# Mutating a minibinder against a YicC family protein

The target is a YicC family protein from Pseudomonadota.

Target sequence: MPSSMTGFAIAEIEEHDFGLVWEVRSVNHRFLDVSFRLTEEFRQLEPDFRMIVKNALGRGKIDCNLRFKATAEFVTTKMLEEKTLGSLRKIEKGVLKHFPQAPPLSIGEILRWPGVLEGSQHEFPKKTYEAAKECLGIALVELSTSREREGERISALMKERTSLIRGILLEVRSKIGAAEACYRRKLLERLEKVDITANPERLEQELVLLAQRLDVTEELDRLEGHVAETEDVLNCSEPMGRRMDFIIQELNREANTLASKSQDEDIGRLVIELKVLIEQMREQAQNLE

Starting binder: SLTVEIIVLTGDRRFRVRLFNVDDSDVLRFLRRLSRHHFFDDDYLYLFFDLYPDDDDGGDDDDGRRRRIRVRVVRSPDDDDDVEIYID

A model of the two together, with the target as the first chain:
Amino acid sequence: MPSSMTGFAIAEIEEHDFGLVWEVRSVNHRFLDVSFRLTEEFRQLEPDFRMIVKNALGRGKIDCNLRFKATAEFVTTKMLEEKTLGSLRKIEKGVLKHFPQAPPLSIGEILRWPGVLEGSQHEFPKKTYEAAKECLGIALVELSTSREREGERISALMKERTSLIRGILLEVRSKIGAAEACYRRKLLERLEKVDITANPERLEQELVLLAQRLDVTEELDRLEGHVAETEDVLNCSEPMGRRMDFIIQELNREANTLASKSQDEDIGRLVIELKVLIEQMREQAQNLE
Amino acid sequence: SLTVEIIVLTGDRRFRVRLFNVDDSDVLRFLRRLSRHHFFDDDYLYLFFDLYPDDDDGGDDDDGRRRRIRVRVVRSPDDDDDVEIYID
């Protein structure tokens, strides 16, 4: 059963000290193309995230959006700025020289001083990064499942179209003989009004050649073969997108030939319906993997 | 078709995933895929399903209408691709 390249999934984790949500979307694309929307602190993990997506999916344009929210209990790794600490120490010594009874700066005051806690503020605890990877993995499990659901839906719609096409082909086949006979009779009636008696053998040869040009049996046989091939491909578990495109192109070619050879009004209407069904299949097939 | 919210328990963590527009077979397919995922190390996985009732608007509040069902998903001993599901 084929999978679609379209899908959507949301997964989240909420801890006492942070919340994290992955939102992943998939749309049609020739190959796997993964885009991430990450906050600064997670950018260093993009290669890891990309590998997780590559292990889960084969094709499609995948947009992955990470949202992160820390609570007041969230702890990050920060670095002391030695130059700033040195400058602050000199300032403190100068102030204490003028105010010898003043208490020294507390550790809290030092840590809150502008520029003291800077540098690697973009690193989170390892457990936070692991939670982000796990959450993405779970989102991709649902995305894969969602793509399978949509692929089954598309496959069912295409099978409905092939059934309708089979019905049309049976109707056309049942009308071919009557249409040919009607056209032959009308031609003979026109020729009798003009009194064509000069060469009966030439007339019979022209009627045979005309009947051959109006004979659509080969096109009908090929259309039926392509319909069967479509149904075979839809029952296959392997990727099918390009093969389906070829089959649909062949269906359209044969339908066009059938249209150009049709002289009957009823067959002409049936061929229009056939071409509509083939176009509907083409639109749906663009989203199959 | 339903919207189902599944809470996945793995280690000390609780992940929430939302399944949109699904039926029973879709949920089972998700559970089979999830049970094979490398984050699922044990022989079983505990899940909570939050079911959203398909009721009319108006007087329906969320506190008594949302049901949470605890489910244990166990890998089949005879078939690695299959699972057994128990409602607790």

All structures here were computed, and every verdict on binding is a prediction drawn from a modeled interface, not a measurement.

## Mutant 1

Changing arginine 29 to lysine and phenylalanine 30 to leucine, both in the binder's first helix, was predicted to boost binding. Lys29 stayed against the target's Thr145 but moved its salt bridge from Glu152 to Glu148, while the smaller Leu30 still covered target Val141 and Glu142.

The pose also shifted, with binder Arg16 now pairing its backbone with target Glu14, and binder Arg13 reaching target Glu15. The new helix side chains may have allowed a better overall fit, though neither can be credited alone. This mutant became the reference.

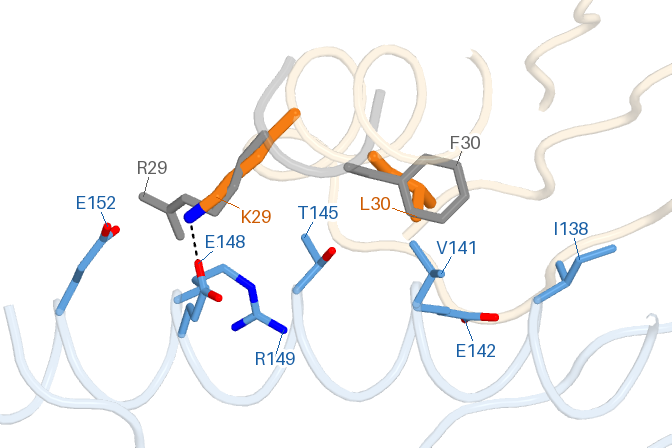
Arginine 29 to lysine and phenylalanine 30 to leucine near target Val141, Glu142, Thr145, Glu148 and Glu152, with old side chains gray, new ones orange and target residues blue. These views use one predicted model apiece and draw its polar contacts as dashes; the text follows the consensus of the predictions, so the two can differ.

## Mutant 2

Arginine 16 to phenylalanine and leucine 19 to methionine, in the binder's second strand, gave a large predicted loss. Arg16 had made a backbone hydrogen bond and a salt bridge with target Glu14, and Leu19 had rested against target Ile138 and Glu142. The model could not place this mutant reliably. Either the missing charge or methionine's different shape could have contributed.

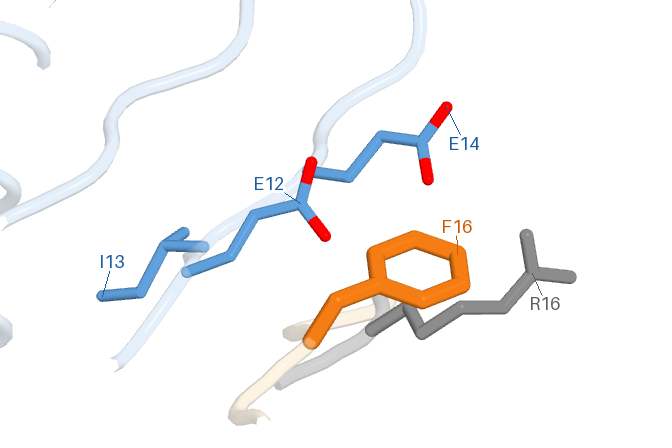
Arginine 16 to phenylalanine, overlaid on the reference pose, near target Glu12, Ile13 and Glu14.

## Mutant 3

With phenylalanine 39 to tyrosine, the binder was far less likely to bind, by the model. This loop residue had touched the target's Ile13, Glu134 and Ile138, and the mutant had no dependable docked position. Tyrosine adds only a hydroxyl, which may have been hard to accommodate between the target's strand and helix in this particular arrangement.

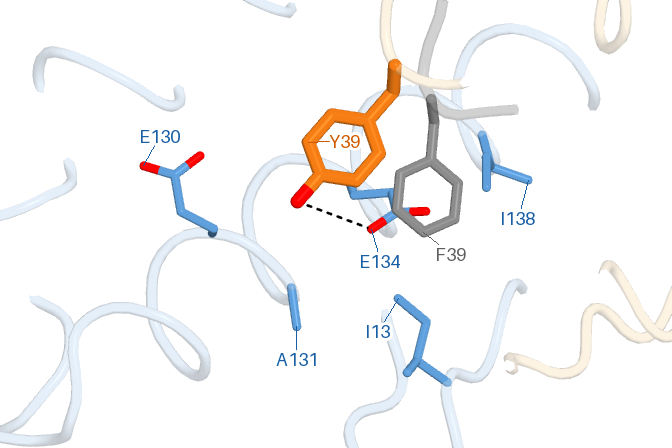
Phenylalanine 39 to tyrosine beside target Ile13, Glu134 and Ile138.

## Mutant 4

Aspartate 26 to histidine, in the first helix, was predicted to diminish binding sharply. His26 still touched the target's Thr145 and Arg149, but the salt bridge to Arg149 was gone. Since this was the only mutation, it suggests that the arginine favors a negatively charged partner here over simple contact.

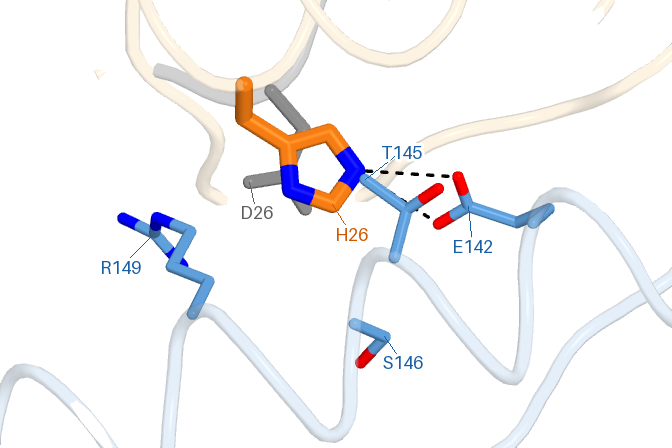
Aspartate 26 to histidine near target Thr145 and Arg149.

## Mutant 5

A large predicted loss followed leucine 34 to valine, in the first helix, combined with phenylalanine 40 to tyrosine, in the loop beyond it. Leu34 had contacted target Val141 and Phe40 target Ile138, and the mutant's placement was uncertain. Valine is shorter and less suited to helices, while tyrosine is more polar, so either might have spoiled this hydrophobic patch.

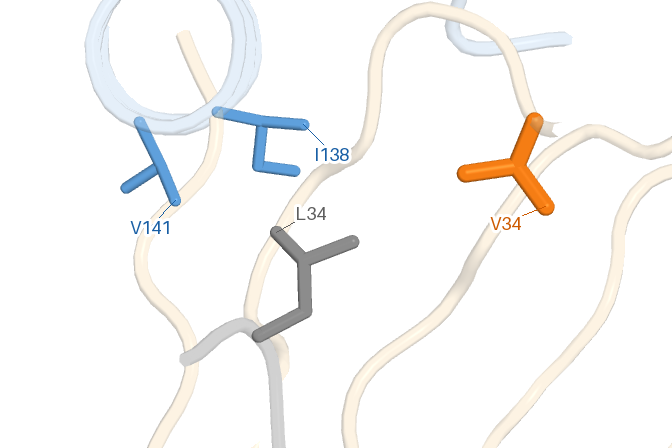
Leucine 34 to valine, overlaid on the reference pose, near target Ile138 and Val141.

## Mutant 6

Leucine 19 to aspartate with arginine 33 to methionine made binding much less likely, by the model, and no trustworthy complex emerged. The binder's helical Arg33 had lain against target Val141, hydrogen-bonded to Thr145 and formed a salt bridge with Glu148. Methionine could replace only the nonpolar part of that. Asp19, meanwhile, would put a negative charge beside the target's hydrophobic Ile138 and acidic Glu142. Both are plausible causes.

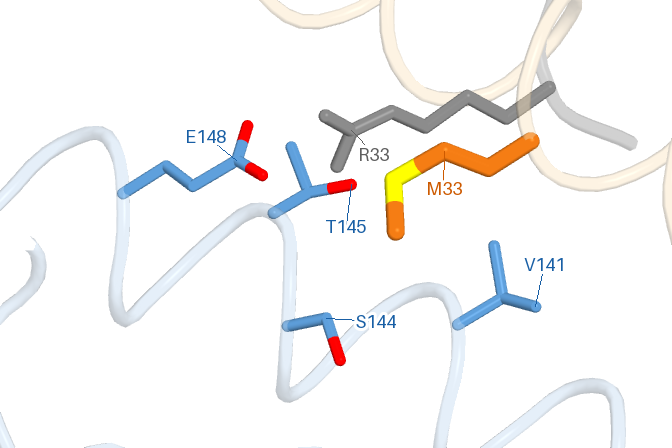
Arginine 33 to methionine near target Val141, Thr145 and Glu148.

## Mutant 7

Together, arginine 16 to proline and aspartate 23 to valine were predicted to diminish binding greatly. The model found no convincing way to dock the mutant. Proline lacks a backbone NH and tends to disrupt strands, a likely problem where Arg16 had paired with target Glu14. Valine also removed the charge that the binder's loop residue Asp23 had offered to target Arg149.

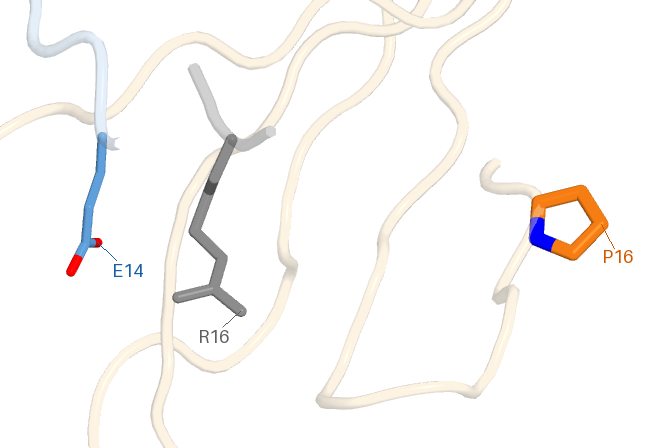
Arginine 16 to proline, overlaid on the reference pose, beside target Glu14.

## Mutant 8

Pairing leucine 19 to threonine with leucine 34 to valine produced another large predicted loss, without a reliable binding mode. Both mutations shortened side chains that had reached the target's helix, Leu19 at Ile138 and Glu142, and Leu34 at Val141. The replacements may have left gaps, although their effects could not be separated.

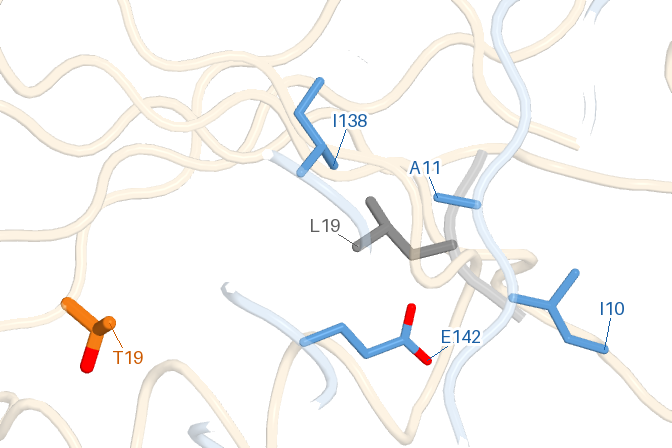
Leucine 19 to threonine, overlaid on the reference pose, near target Ala11, Ile138 and Glu142.

## Mutant 9

Histidine 37 to arginine, in the loop after the first helix, gave a predicted gain. His37 had touched target Val141, whereas Arg37 lay along Gly137 and Ile138 and formed a salt bridge with Glu134. A long, positive side chain seems well suited to crossing the small glycine to reach that acid.

Nearby, binder Val17 gained contact with target Ile13, and binder Leu19 with target Ala11. The binder's Phe40 left target Ile138 and met Glu130. This became the reference, keeping Lys29 and Leu30.

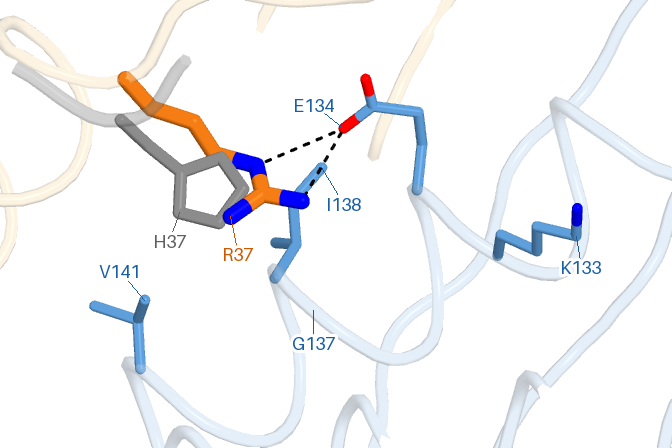
Histidine 37 to arginine near target Glu134, Gly137, Ile138 and Val141.

## Mutant 10

After leucine 2 to glutamate, the binder was much less likely to bind, by the model, and its position on the target was unresolved. Leu2, in the first strand, had no consistent contact with the target, so the contacts do not explain this. A charge there might have unsettled the binder's own fold.

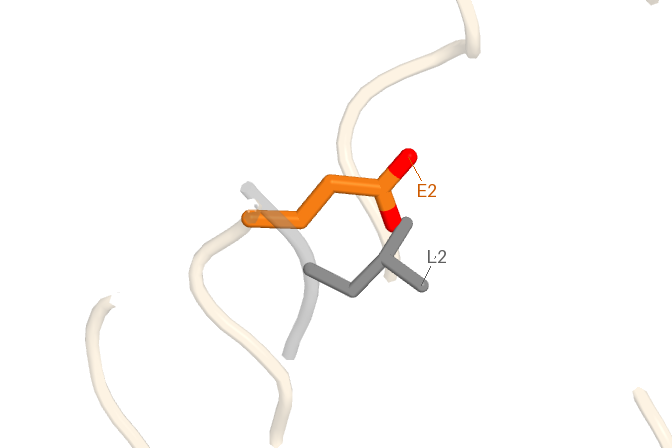
Leucine 2 to glutamate, overlaid on the reference pose, with no target residue close enough to draw.

## Mutant 11

Phenylalanine 39 to tyrosine with phenylalanine 40 to isoleucine was predicted to diminish binding. Tyr39 kept target Ile138 and added Gly137, so tyrosine could find a place in this setting, unlike in mutant 3. Ile40, however, lost Phe40's contacts with target Glu130, Ala131 and Glu134, including a backbone hydrogen bond to Glu134. Binder Arg37 lost its salt bridge too. Removing the ring at 40 may have loosened the loop, but tyrosine could share the blame.

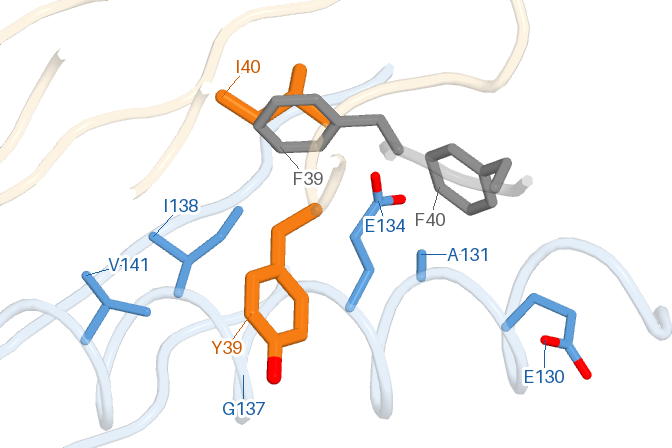
Phenylalanine 39 to tyrosine and phenylalanine 40 to isoleucine near target Glu130, Ala131, Glu134, Gly137 and Ile138.

## Mutant 12

The model predicted a steep loss for arginine 13 to methionine plus leucine 19 to tyrosine, and could not settle on a complex. In the second strand, Met13 could not keep Arg13's salt bridge with target Glu15. Tyrosine may also have been too bulky for Leu19's spot among target Ala11, Ile138 and Glu142. Every replacement of Leu19 had fared badly, though always alongside another mutation.

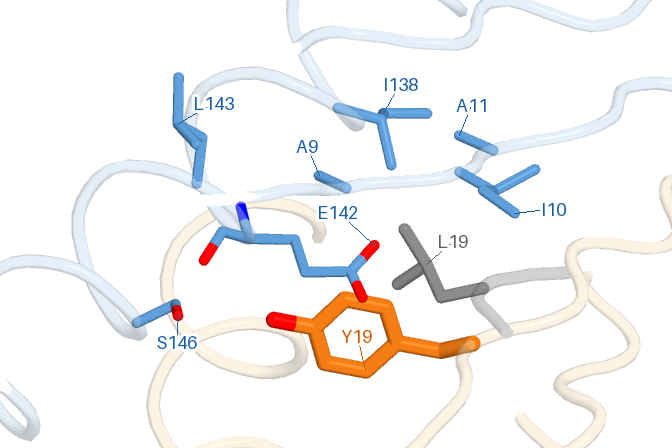
Leucine 19 to tyrosine, overlaid on the reference pose, near target Ala11, Ile138 and Glu142.

## Mutant 13

Arginine 16 to lysine and aspartate 23 to asparagine left predicted binding about the same. Lys16 kept the backbone hydrogen bond with target Glu14, and Asn23 still touched target Arg149, but both salt bridges disappeared. Those bridges therefore looked dispensable, or were offset by new contacts such as binder Phe15 with target Ile13. Lost salt bridges alone may thus not explain mutants 2 and 7. The reference stayed unchanged.

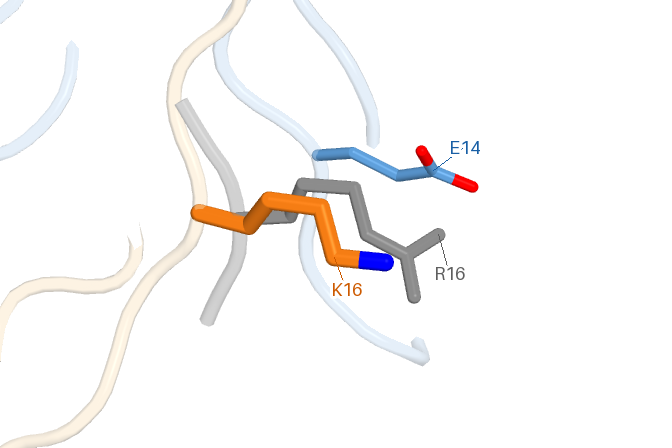
Arginine 16 to lysine beside target Glu14.

## Mutant 14

Phenylalanine 15 to asparagine, in the second strand, and asparagine 21 to histidine, in the following loop, brought a predicted loss. Asn15 traded contact with target Glu15 for a hydrogen bond to Glu134, and His21 leaned on target Phe8, which Asn21 had only grazed. Elsewhere, binder Arg13 and Arg37 lost their salt bridges, and binder Arg16 its backbone bond to target Glu14. Asn15 may have competed with Arg37 for Glu134, though neither mutation was tried alone.

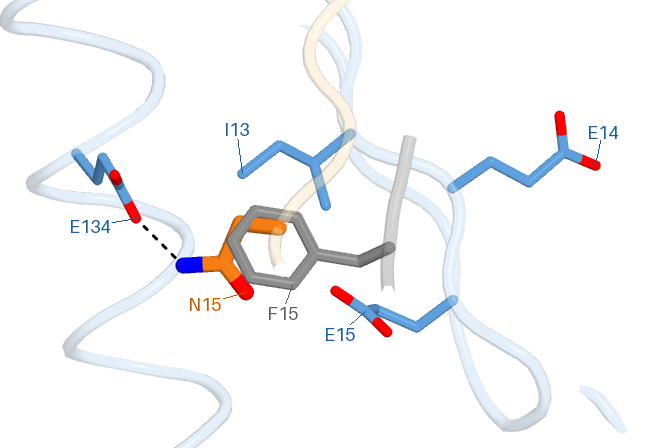
Phenylalanine 15 to asparagine near target Ile13, Glu15 and Glu134.

## Mutant 15

Glycine 11 to arginine and phenylalanine 20 to tryptophan made the binder more likely to bind, by the model. Loop position 11 had no lasting target contact before or after. In the second strand, Trp20 kept Phe20's backbone hydrogen bond with target Ile10 and its contacts with Ile10 and Glu12. It added a hydrogen bond to Glu12, which suits tryptophan's ring NH.

Binder Arg13 moved from target Glu15 to a salt bridge with Glu130 and a hydrogen bond to Lys127's backbone, while binder Arg16 lost its backbone bond to target Glu14. Tryptophan offers the more direct explanation, but Arg11 may have helped by reshaping its loop. Both mutations were kept.

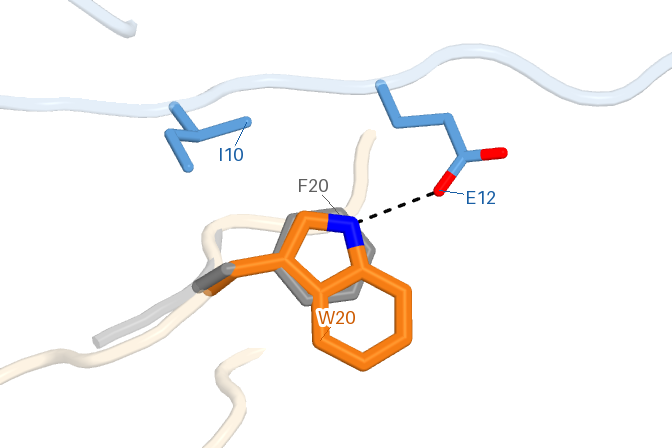
Phenylalanine 20 to tryptophan beside target Ile10 and Glu12.

## What the predictions favor

Mutant 15 was the best design overall, carrying Arg11, Trp20, Lys29, Leu30 and Arg37. Its interface was confidently modeled, and its predicted gain over the start was large.

Final binder: SLTVEIIVLTRDRRFRVRLWNVDDSDVLKLLRRLSRRHFFDDDYLYLFFDLYPDDDDGGDDDDGRRRRIRVRVVRSPDDDDDVEIYID

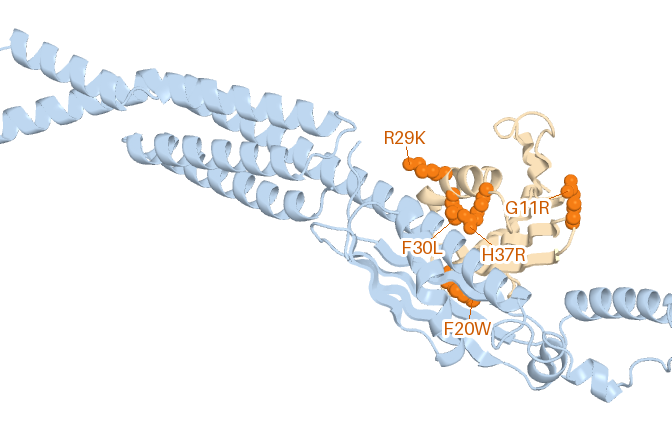
The final complex, with the target pale blue, the binder pale orange and side chains that differ from the start as orange spheres.

The predictions favored a binder that gripped both the target's strand and its helix. Binder Arg18 and Trp20 paired their backbones with target Glu12 and Ile10, and both offered polar groups to Glu12's side chain. Hydrophobic binder residues covered the target's Ala11, Ile13, Ile138 and Val141, with valine at 17, leucines at 19, 30 and 34, and phenylalanines at 15 and 39. Binder Phe40 extended the contact to target Glu130 and Glu134.

Around that core, the model favored complementary charges. Binder Arg13 met target Glu130, Arg37 met Glu134, Lys29 and Arg33 met Glu148, and Lys29 also reached Glu152. The target's Arg149 called for an acid, more clearly at binder position 26 than at 23.

Single mutations argued against replacing Asp26 with histidine, putting glutamate at position 2 and, in the setting tried, adding a hydroxyl to Phe39. Paired mutations gave less certain warnings against proline in the pairing strand, replacing Leu19, shortening Leu34, removing the charges at 13 and 33, and giving up the rings at 15 and 40.